Target, an L-2-amino-thiazoline-4-carboxylic acid hydrolase from Pseudomonadota (possibly one domain of it): MSTNDLEKQLARKERDWQSMIRITHDFFHAWRKSVKDKHGEAAAKEMELAFWENVGVGTGEMYLKRGGKPEDLEQIAFTMQRASDVMGETAHMNKDGKDVLVVHTACPWMDSFRAAGLPNQCGEGCDRWFQVAAQTISPKVRVVTESQLPRGGDTCTRRFTLIG

Starting binder, a 120-residue nanobody: QVQLQESGGGLVQAGGSLRLSCAASGSIYSIYFYGWYRQAPGKQRELVAAIIIYIEPDYANSVKGRFTISRDNAANTVYLQMNSLKPEDTAVYYCNVRVRDPGGSVHDYWGQGTQVTVSS

Predicted starting complex, target first:
């Protein structure tokens, strides 16, 4: 007789997951605002990009630490798509010949950047995260952004290519 | 548009084991919840085991320690290992998933069910 208890527990876990996503966005925007208030918008933008570079390095290093193969584009893109799922972003993968696409069709970063007074400004940091994570995994992996939601596209689309 | 196919049901004596599988196909890239439900004749459908994506599995008290839910991420398949089966586990077992579609809306999908019968 604990099916109702299980369903209540799962609902609580889902609410906590959504709260953690919101809190993560709040932490980033609060930090960015502190840099802007003290040092101006140019510094805030520079530090925002540095922030996402550091996150990208961490993502790439963790992939390798867990035994990820440095030239397996599908595994690399899947890892990054999975990170998006954890953050409540709506994403999927497509294969295109040897290339792999990671496609976002909806993303809460657009909403949180708009709420922070920075509409349509989430894309550059996101691109940097993808680029640096891939570069950390292998110098032979390139990521190119083909479209972005904040730039009027229907998706945020990133193409993973193996150079070489 | 996700299709689910359960398999692995059957007749087993009390104390025996079965392993259920649920293979997902179609537009599966945004599944964030996997659940196993069961429905005995004349009873309401009940959740027995579940995974919210990347979180530890949860179980109904009636099956804890006997049932194990697991996933194969590469195969888009969820499993239910059922050990120490009892006659009261007799039911049709259903796979359920929750999917976020490309527009961000959430949808439930259900399998057709697989019969598990546990004889005394």
């Amino acid at each position: 007789m604990s099916t109702n208890d299980l369903e209540k527990q799962l609902a609580r876990k889902e609410r906590d997951w959504q709260s953690m996503i919101r809190i993560t966005h709040d932490f980033f925007h609060a930090w960015r605002k502190s840099v802007k208030d003290k040092h101006g918008e140019a510094a805030a933008k520079e530090m925002e990009l540095a922030f996402w570079e550091n996150v990208g390095v961490g993502t790439g290093e963790m992939y390798l630490k867990r035994g990820g193969k440095p030239e397996d584009l599908e595994q690399i893109a899947f890892t990054m798509q999975r990170a998006s799922d954890v953050m409540g972003e709506t994403a999927h993968m497509n294969k295109d010949g040897k290339d792999v696409l990671v496609v976002h069709t909806a993303c809460p970063w657009m909403d949180s950047f708009r709420a922070a007074g920075l509409p349509n400004q989430c894309g550059e940091g996101c691109d940097r995260w993808f680029q640096v994570a891939a570069q950390t995994i292998s110098p032979k992996v390139r990521v190119v952004t083909e479209s972005q939601l904040p730039r009027g596209g229907d998706t945020c689309t990133r193409r993973f290519t193996l150079i070489g | 548009q996700v299709q689910l196919q359960e398999s692995g049901g059957g007749l087993v004596q009390a104390g025996g084991s079965l392993r259920l599988s649920c293979a997902a196909s179609g537009s599966i890239y945004s599944i964030y919840f996997y659940g196993w439900y069961r429905q005995a004749p004349g009873k309401q459908r009940e959740l027995v085991a579940a995974i919210i994506i990347y979180i530890e599995p949860d179980y109904a008290n009636s099956v804890k320690g006997r049932f194990t839910i697991s996933r194969d991420n590469a195969a888009n398949t969820v499993y239910l290992q059922m050990n120490s089966l009892k006659p009261e586990d007799t039911a049709v077992y259903y796979c359920n998933v929750r999917v976020r579609d490309p527009g961000g809306s959430v949808h439930d999908y259900w399998g057709q069910g697989t019969q598990v019968t546990v004889s005394s």

The site on the target is largely helical. One stretch presents L6, L10 and W17 among the charged E7, K13 and E14, and another presents F78, R82, D85 and V86. The loop residue G88 and the strand residues T90, H92 and T105 also belong to the site. Numbering is sequential along each chain and follows no antibody scheme.

All structures here, and all verdicts on whether binding rises or falls, come from computation rather than measurement. Each round makes one mutation in the reference, the best design so far. The first reference is the starting nanobody, which cannot be placed on the target with confidence.

## Round 1: R100E

Were the binder to take on R100E, the predicted result would be a loss of binding. The mutation reverses a charge in CDR3, but neither version has a reliable pose, so no contact explains the drop. R100 stays.

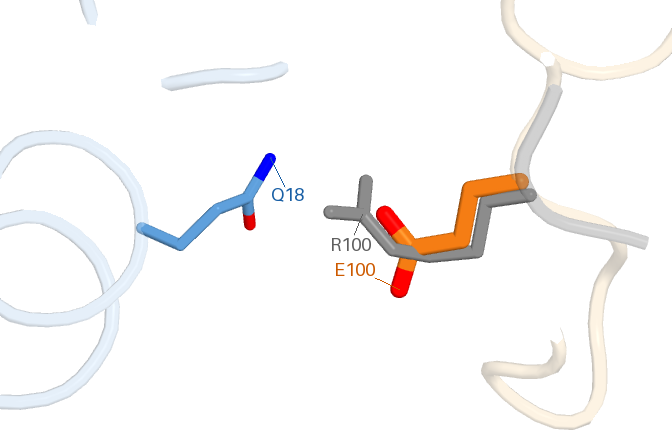
R100E near target Q18, with the old binder laid onto the new pose; in close-ups the old side chain is gray, the new one orange and target residues blue. In every panel, a dashed line is a polar contact in that particular model; some don't hold up in repeat predictions, and the text doesn't count them.

## Round 2: R100Y

The thing to know about R100Y is that it weakens the modelled interaction. An aromatic ring replaces the flexible, positive side chain, and the pose remains uncertain. Arginine is kept, though the structural reason for the preference is unclear.

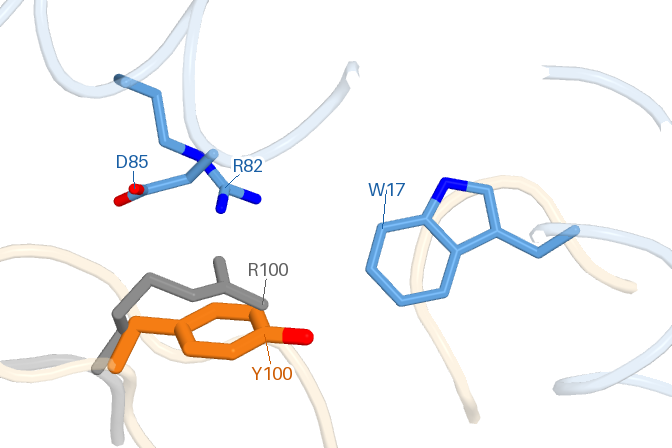
R100Y near target W17, R82 and D85, with the old binder laid onto the new pose.

## Round 3: S30E

S30E, compared with the reference, is predicted to reduce affinity. This CDR1 mutation adds both length and negative charge. With no trustworthy placement before or after, the two effects cannot be separated, and serine remains.

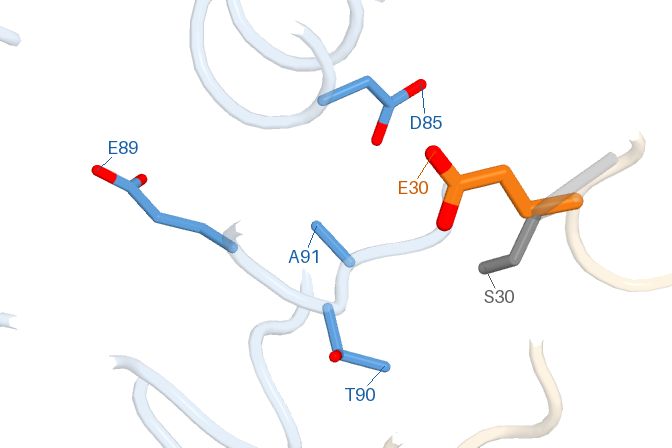
S30E with target D85, E89, T90 and A91.

## Round 4: P102R

With P102R, the expected result is a large improvement in binding. A confident pose emerges, in which R102 of CDR3 rests against target T105 and hydrogen-bonds to it through the binder's backbone. Proline restricts a loop and has no backbone NH, so its removal may matter as much as the arrival of arginine. This design becomes the reference.

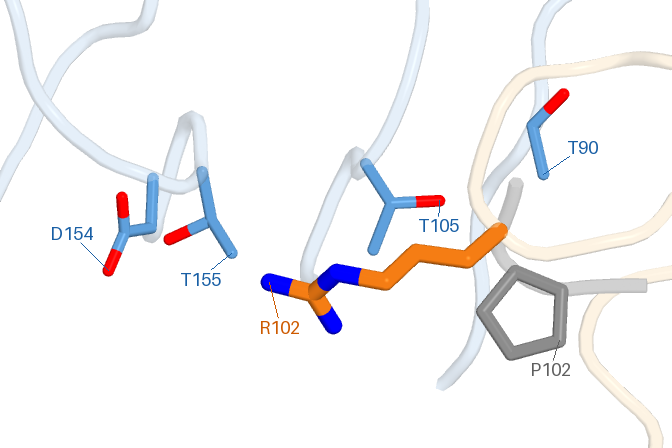
P102R with target T90, T105, D154 and T155.

## Round 5: Y32K

Y32K weakens the computed interaction. In CDR1, Y32 lies against target E14 and W17 and hydrogen-bonds to E14, whereas lysine forms a salt bridge with target D85. Binder D58 and R100 pick up contacts with target L6 and T90, but binder L47 and A50 leave target L10, and binder I53 leaves W17. The salt bridge apparently cannot pay for the lost ring and hydrophobic packing. Y32 is retained.

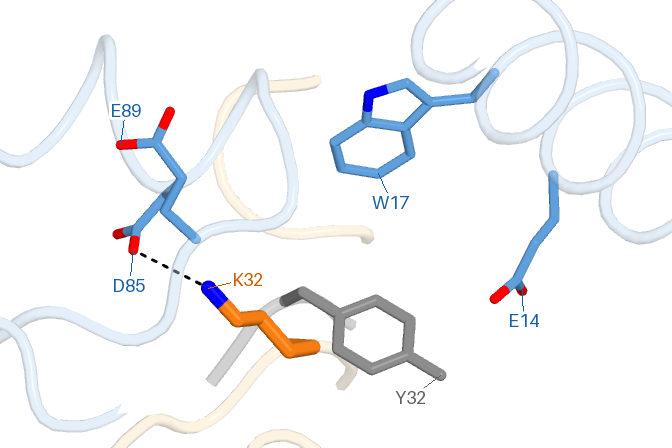
Y32K with target E14, W17, D85 and E89.

## Round 6: S30L

Relative to the reference, S30L is predicted to reduce affinity sharply. S30 sits against target T90, and with leucine in its place the pose is no longer reliable. Since glutamate also fared poorly, the position may have little room for a larger side chain. The mutation is dropped.

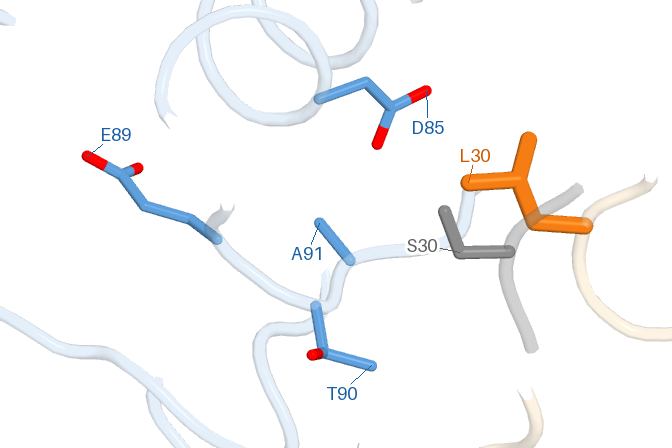
S30L with target D85, E89, T90 and A91.

## Round 7: I52F

Were the binder to adopt I52F, predicted binding would improve. In CDR2, isoleucine touches target E14 and W17, and phenylalanine keeps both while extending to K13. A broad ring plausibly suits the tryptophan and the aliphatic stems of the charged residues beside it. Although binder A50 and D58 lose contact with target L10, this design is the new reference, carrying P102R and I52F.

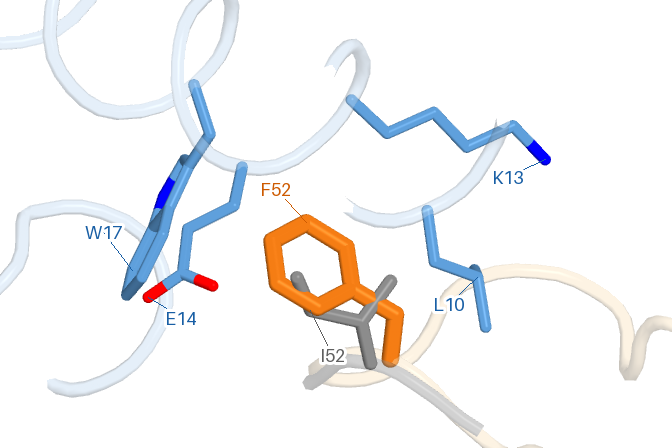
I52F with target L10, K13, E14 and W17.

## Round 8: I53V

The modelled effect of I53V is a weaker interaction. I53 of CDR2 contacts target W17 and V86, while the shorter valine gives up both and makes a backbone hydrogen bond to target R82. Binder F52 loses target K13, and binder Y54 loses target F78 and its hydrogen bond to D85. Binder D58 regains L10, but binder R71 comes close to the like-charged R82. Shortening the side chain seems to unsettle the loop, so the reference stands.

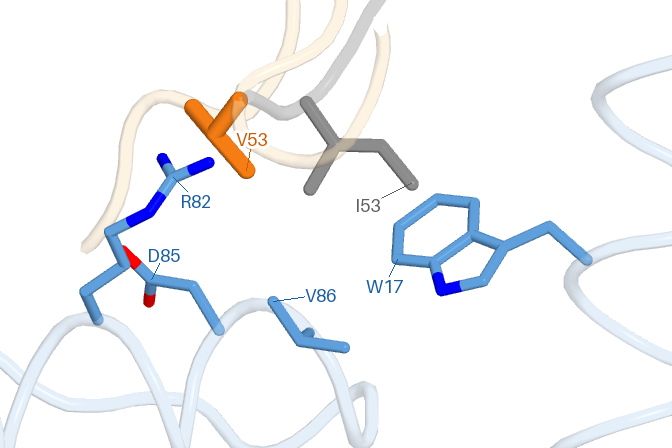
I53V with target W17, R82, D85 and V86.

## Round 9: S30Q

S30Q is expected to lower affinity greatly against the reference. Here S30 hydrogen-bonds to target D85 as well as touching T90, and glutamine keeps only the hydrogen bond. Binder Y29 gains a hydrogen bond to target H92, but binder F52 comes off K13 and binder I53 off W17 and V86. Acidic, hydrophobic and neutral polar replacements have all lost to serine, which suggests that size is the constraint. S30 stays.

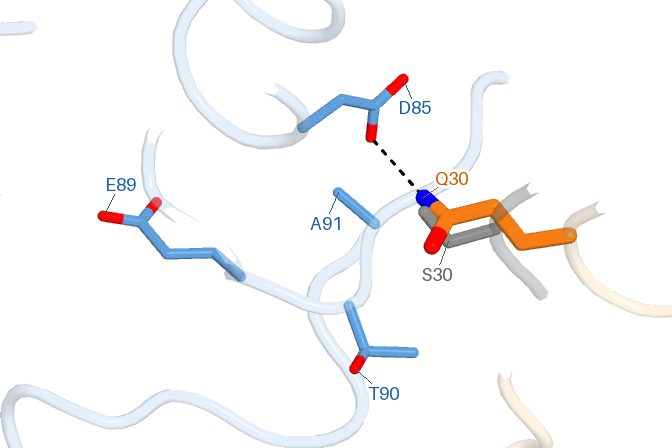
S30Q with target D85, E89, T90 and A91.

## Round 10: Y29R

Taking on Y29R would cost the binder some predicted binding. The CDR1 tyrosine spreads across target T90, H92 and T105, whereas arginine retains only H92. Binder S30 gains a hydrogen bond to the backbone of target A91, and binder D58 touches L10, without making up the difference. A flat ring probably covers these strand residues better than a flexible chain does, and Y29 is kept.

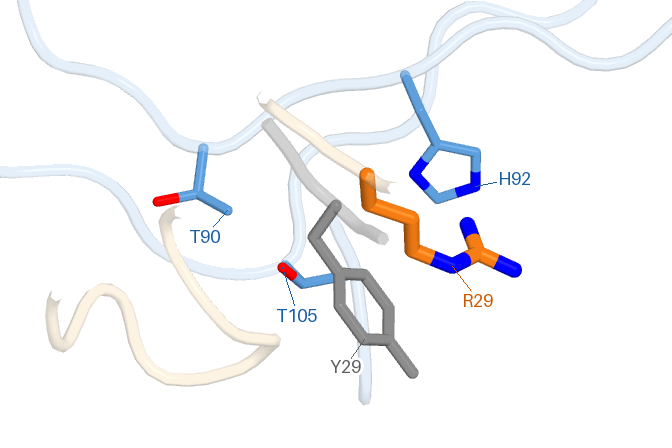
Y29R with target T90, H92 and T105.

## Round 11: F52H

The point about F52H is that it weakens the interaction in the model. Histidine stays on target W17 and hydrogen-bonds to E14, but loses phenylalanine's packing against K13 and E14. Binder I53 gains contact with target D85, and binder Y54 shifts onto W17, abandoning F78, R82 and its hydrogen bond to D85. A smaller, more polar ring appears to be a poor substitute for hydrophobic surface. F52 remains.

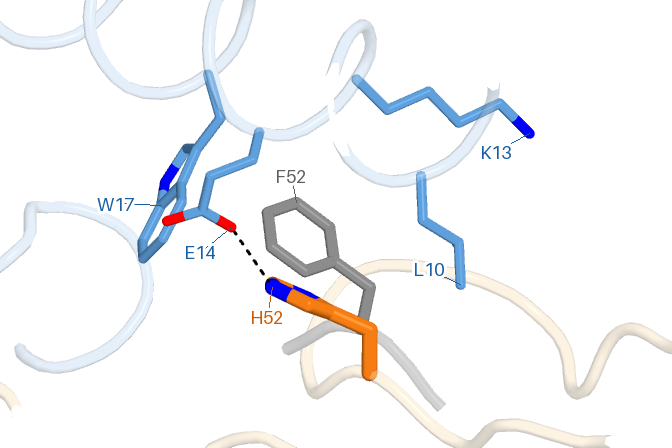
F52H with target L10, K13, E14 and W17.

## Round 12: R98S

R98S, set against the reference, is predicted to cause a large fall in affinity. R98 in CDR3 forms a salt bridge with target E14. Serine has neither the charge nor the reach for this, and the variant cannot be confidently placed. The salt bridge likely helps to anchor the binder, which keeps R98.

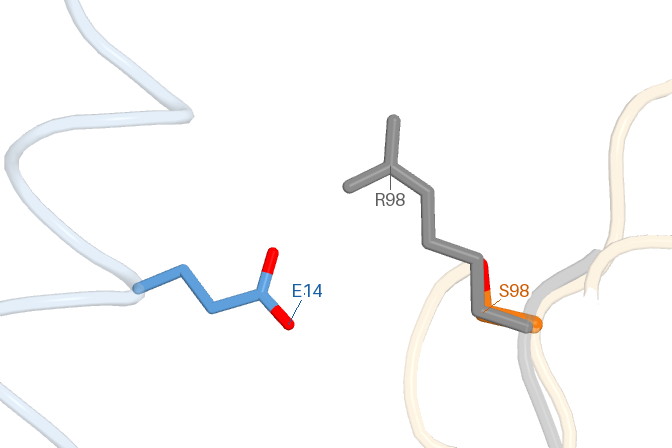
R98S with target E14, the variant laid onto the earlier design's pose.

## Round 13: F52V

Were F52V introduced, the computed result would be a severe loss of binding. Valine only grazes target L10, leaving K13, E14 and W17 without their partner at this position. Binder I53 gains D85 and binder Y54 hydrogen-bonds to the backbone of R82, but binder Y29, I53 and Y54 lose H92, V86 and F78, respectively. Together with isoleucine and histidine, this suggests that position 52 needs both bulk and hydrophobicity. The reference is unchanged.

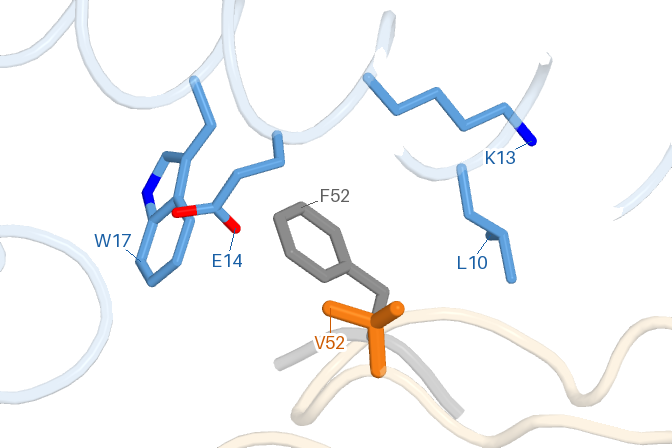
F52V with target L10, K13, E14 and W17.

## Round 14: I53L

I53L strengthens the predicted interaction. Isoleucine touches target W17 and V86, and leucine only W17, so the contacts do not explain the gain. Leucine keeps the bulk that valine lacks and branches farther from the backbone, which may let it sit more comfortably. The mutation joins P102R and I52F in the reference.

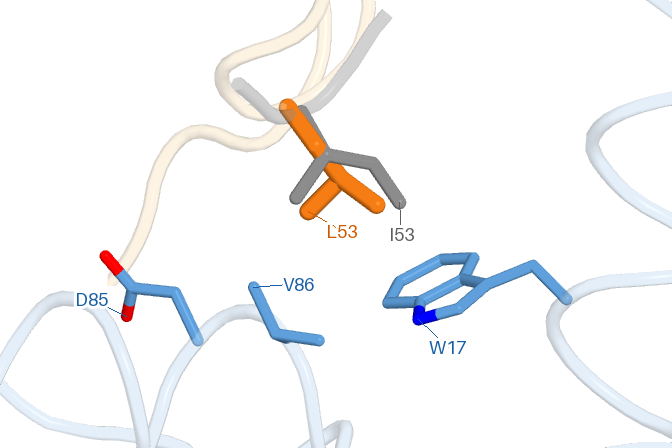
I53L with target W17, D85 and V86.

## Round 15: Y54G

Compared with the reference, Y54G is predicted to reduce affinity. Y54 of CDR2 lies along target F78, R82, D85 and V86 and hydrogen-bonds to D85, while glycine merely brushes R82. New hydrogen bonds join binder S30 to D85 and the backbone of binder L53 to R82. However, binder D58 leaves target L6, and binder R71 approaches the positive R82. The added bonds seem unable to replace the ring's coverage, so Y54 stays.

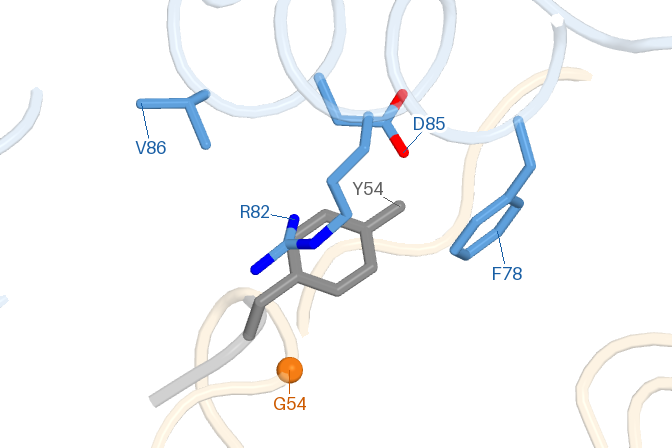
Y54G with target F78, R82, D85 and V86.

## The resulting design

The best design comes from round 14 and carries I52F, I53L and P102R. It has a confident modelled interface and is predicted to bind far better than the starting nanobody.

Final sequence: QVQLQESGGGLVQAGGSLRLSCAASGSIYSIYFYGWYRQAPGKQRELVAAIFLYIEPDYANSVKGRFTISRDNAANTVYLQMNSLKPEDTAVYYCNVRVRDRGGSVHDYWGQGTQVTVSS

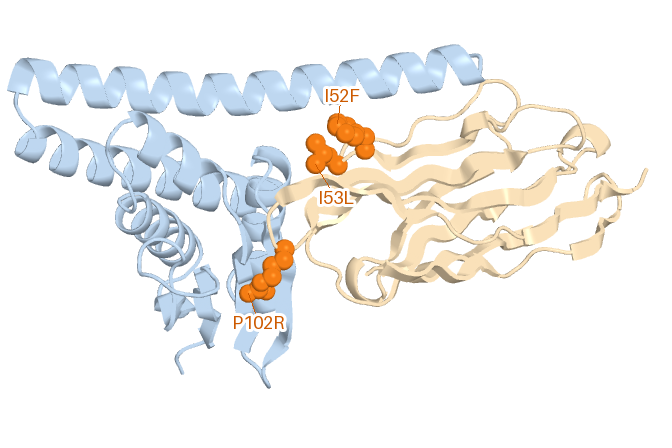
The final complex, with the target pale blue, the binder pale orange and the side chains that differ from the start as orange spheres.

## What this target wants

The predictions favor aromatic and hydrophobic cover around target W17, supplied by binder Y32, F52 and L53. Target E14 takes a hydrogen bond from Y32 and a salt bridge from R98, so position 98 appears to need a long, positive side chain. Tyrosine is favored at binder position 54, against target F78, R82, D85 and V86, and at 29, against H92 and T105.

Binder position 30 does best as a small serine beside target T90. In CDR3, arginine is preferred at 100, where it hydrogen-bonds to the backbone of target G88, and over proline at 102, beside T105. Binder F33, E46, L47, D58 and N61 contact the target's N-terminal region, including a salt bridge from D58 to K13, but these positions are untested.

The predictions argue against enlarging position 30, shrinking 52, 53 or 54, and removing the charge at 98. They also disfavor trading the rings at 29, 32 and 52 for charged or more polar side chains, even when a new salt bridge or hydrogen bond results.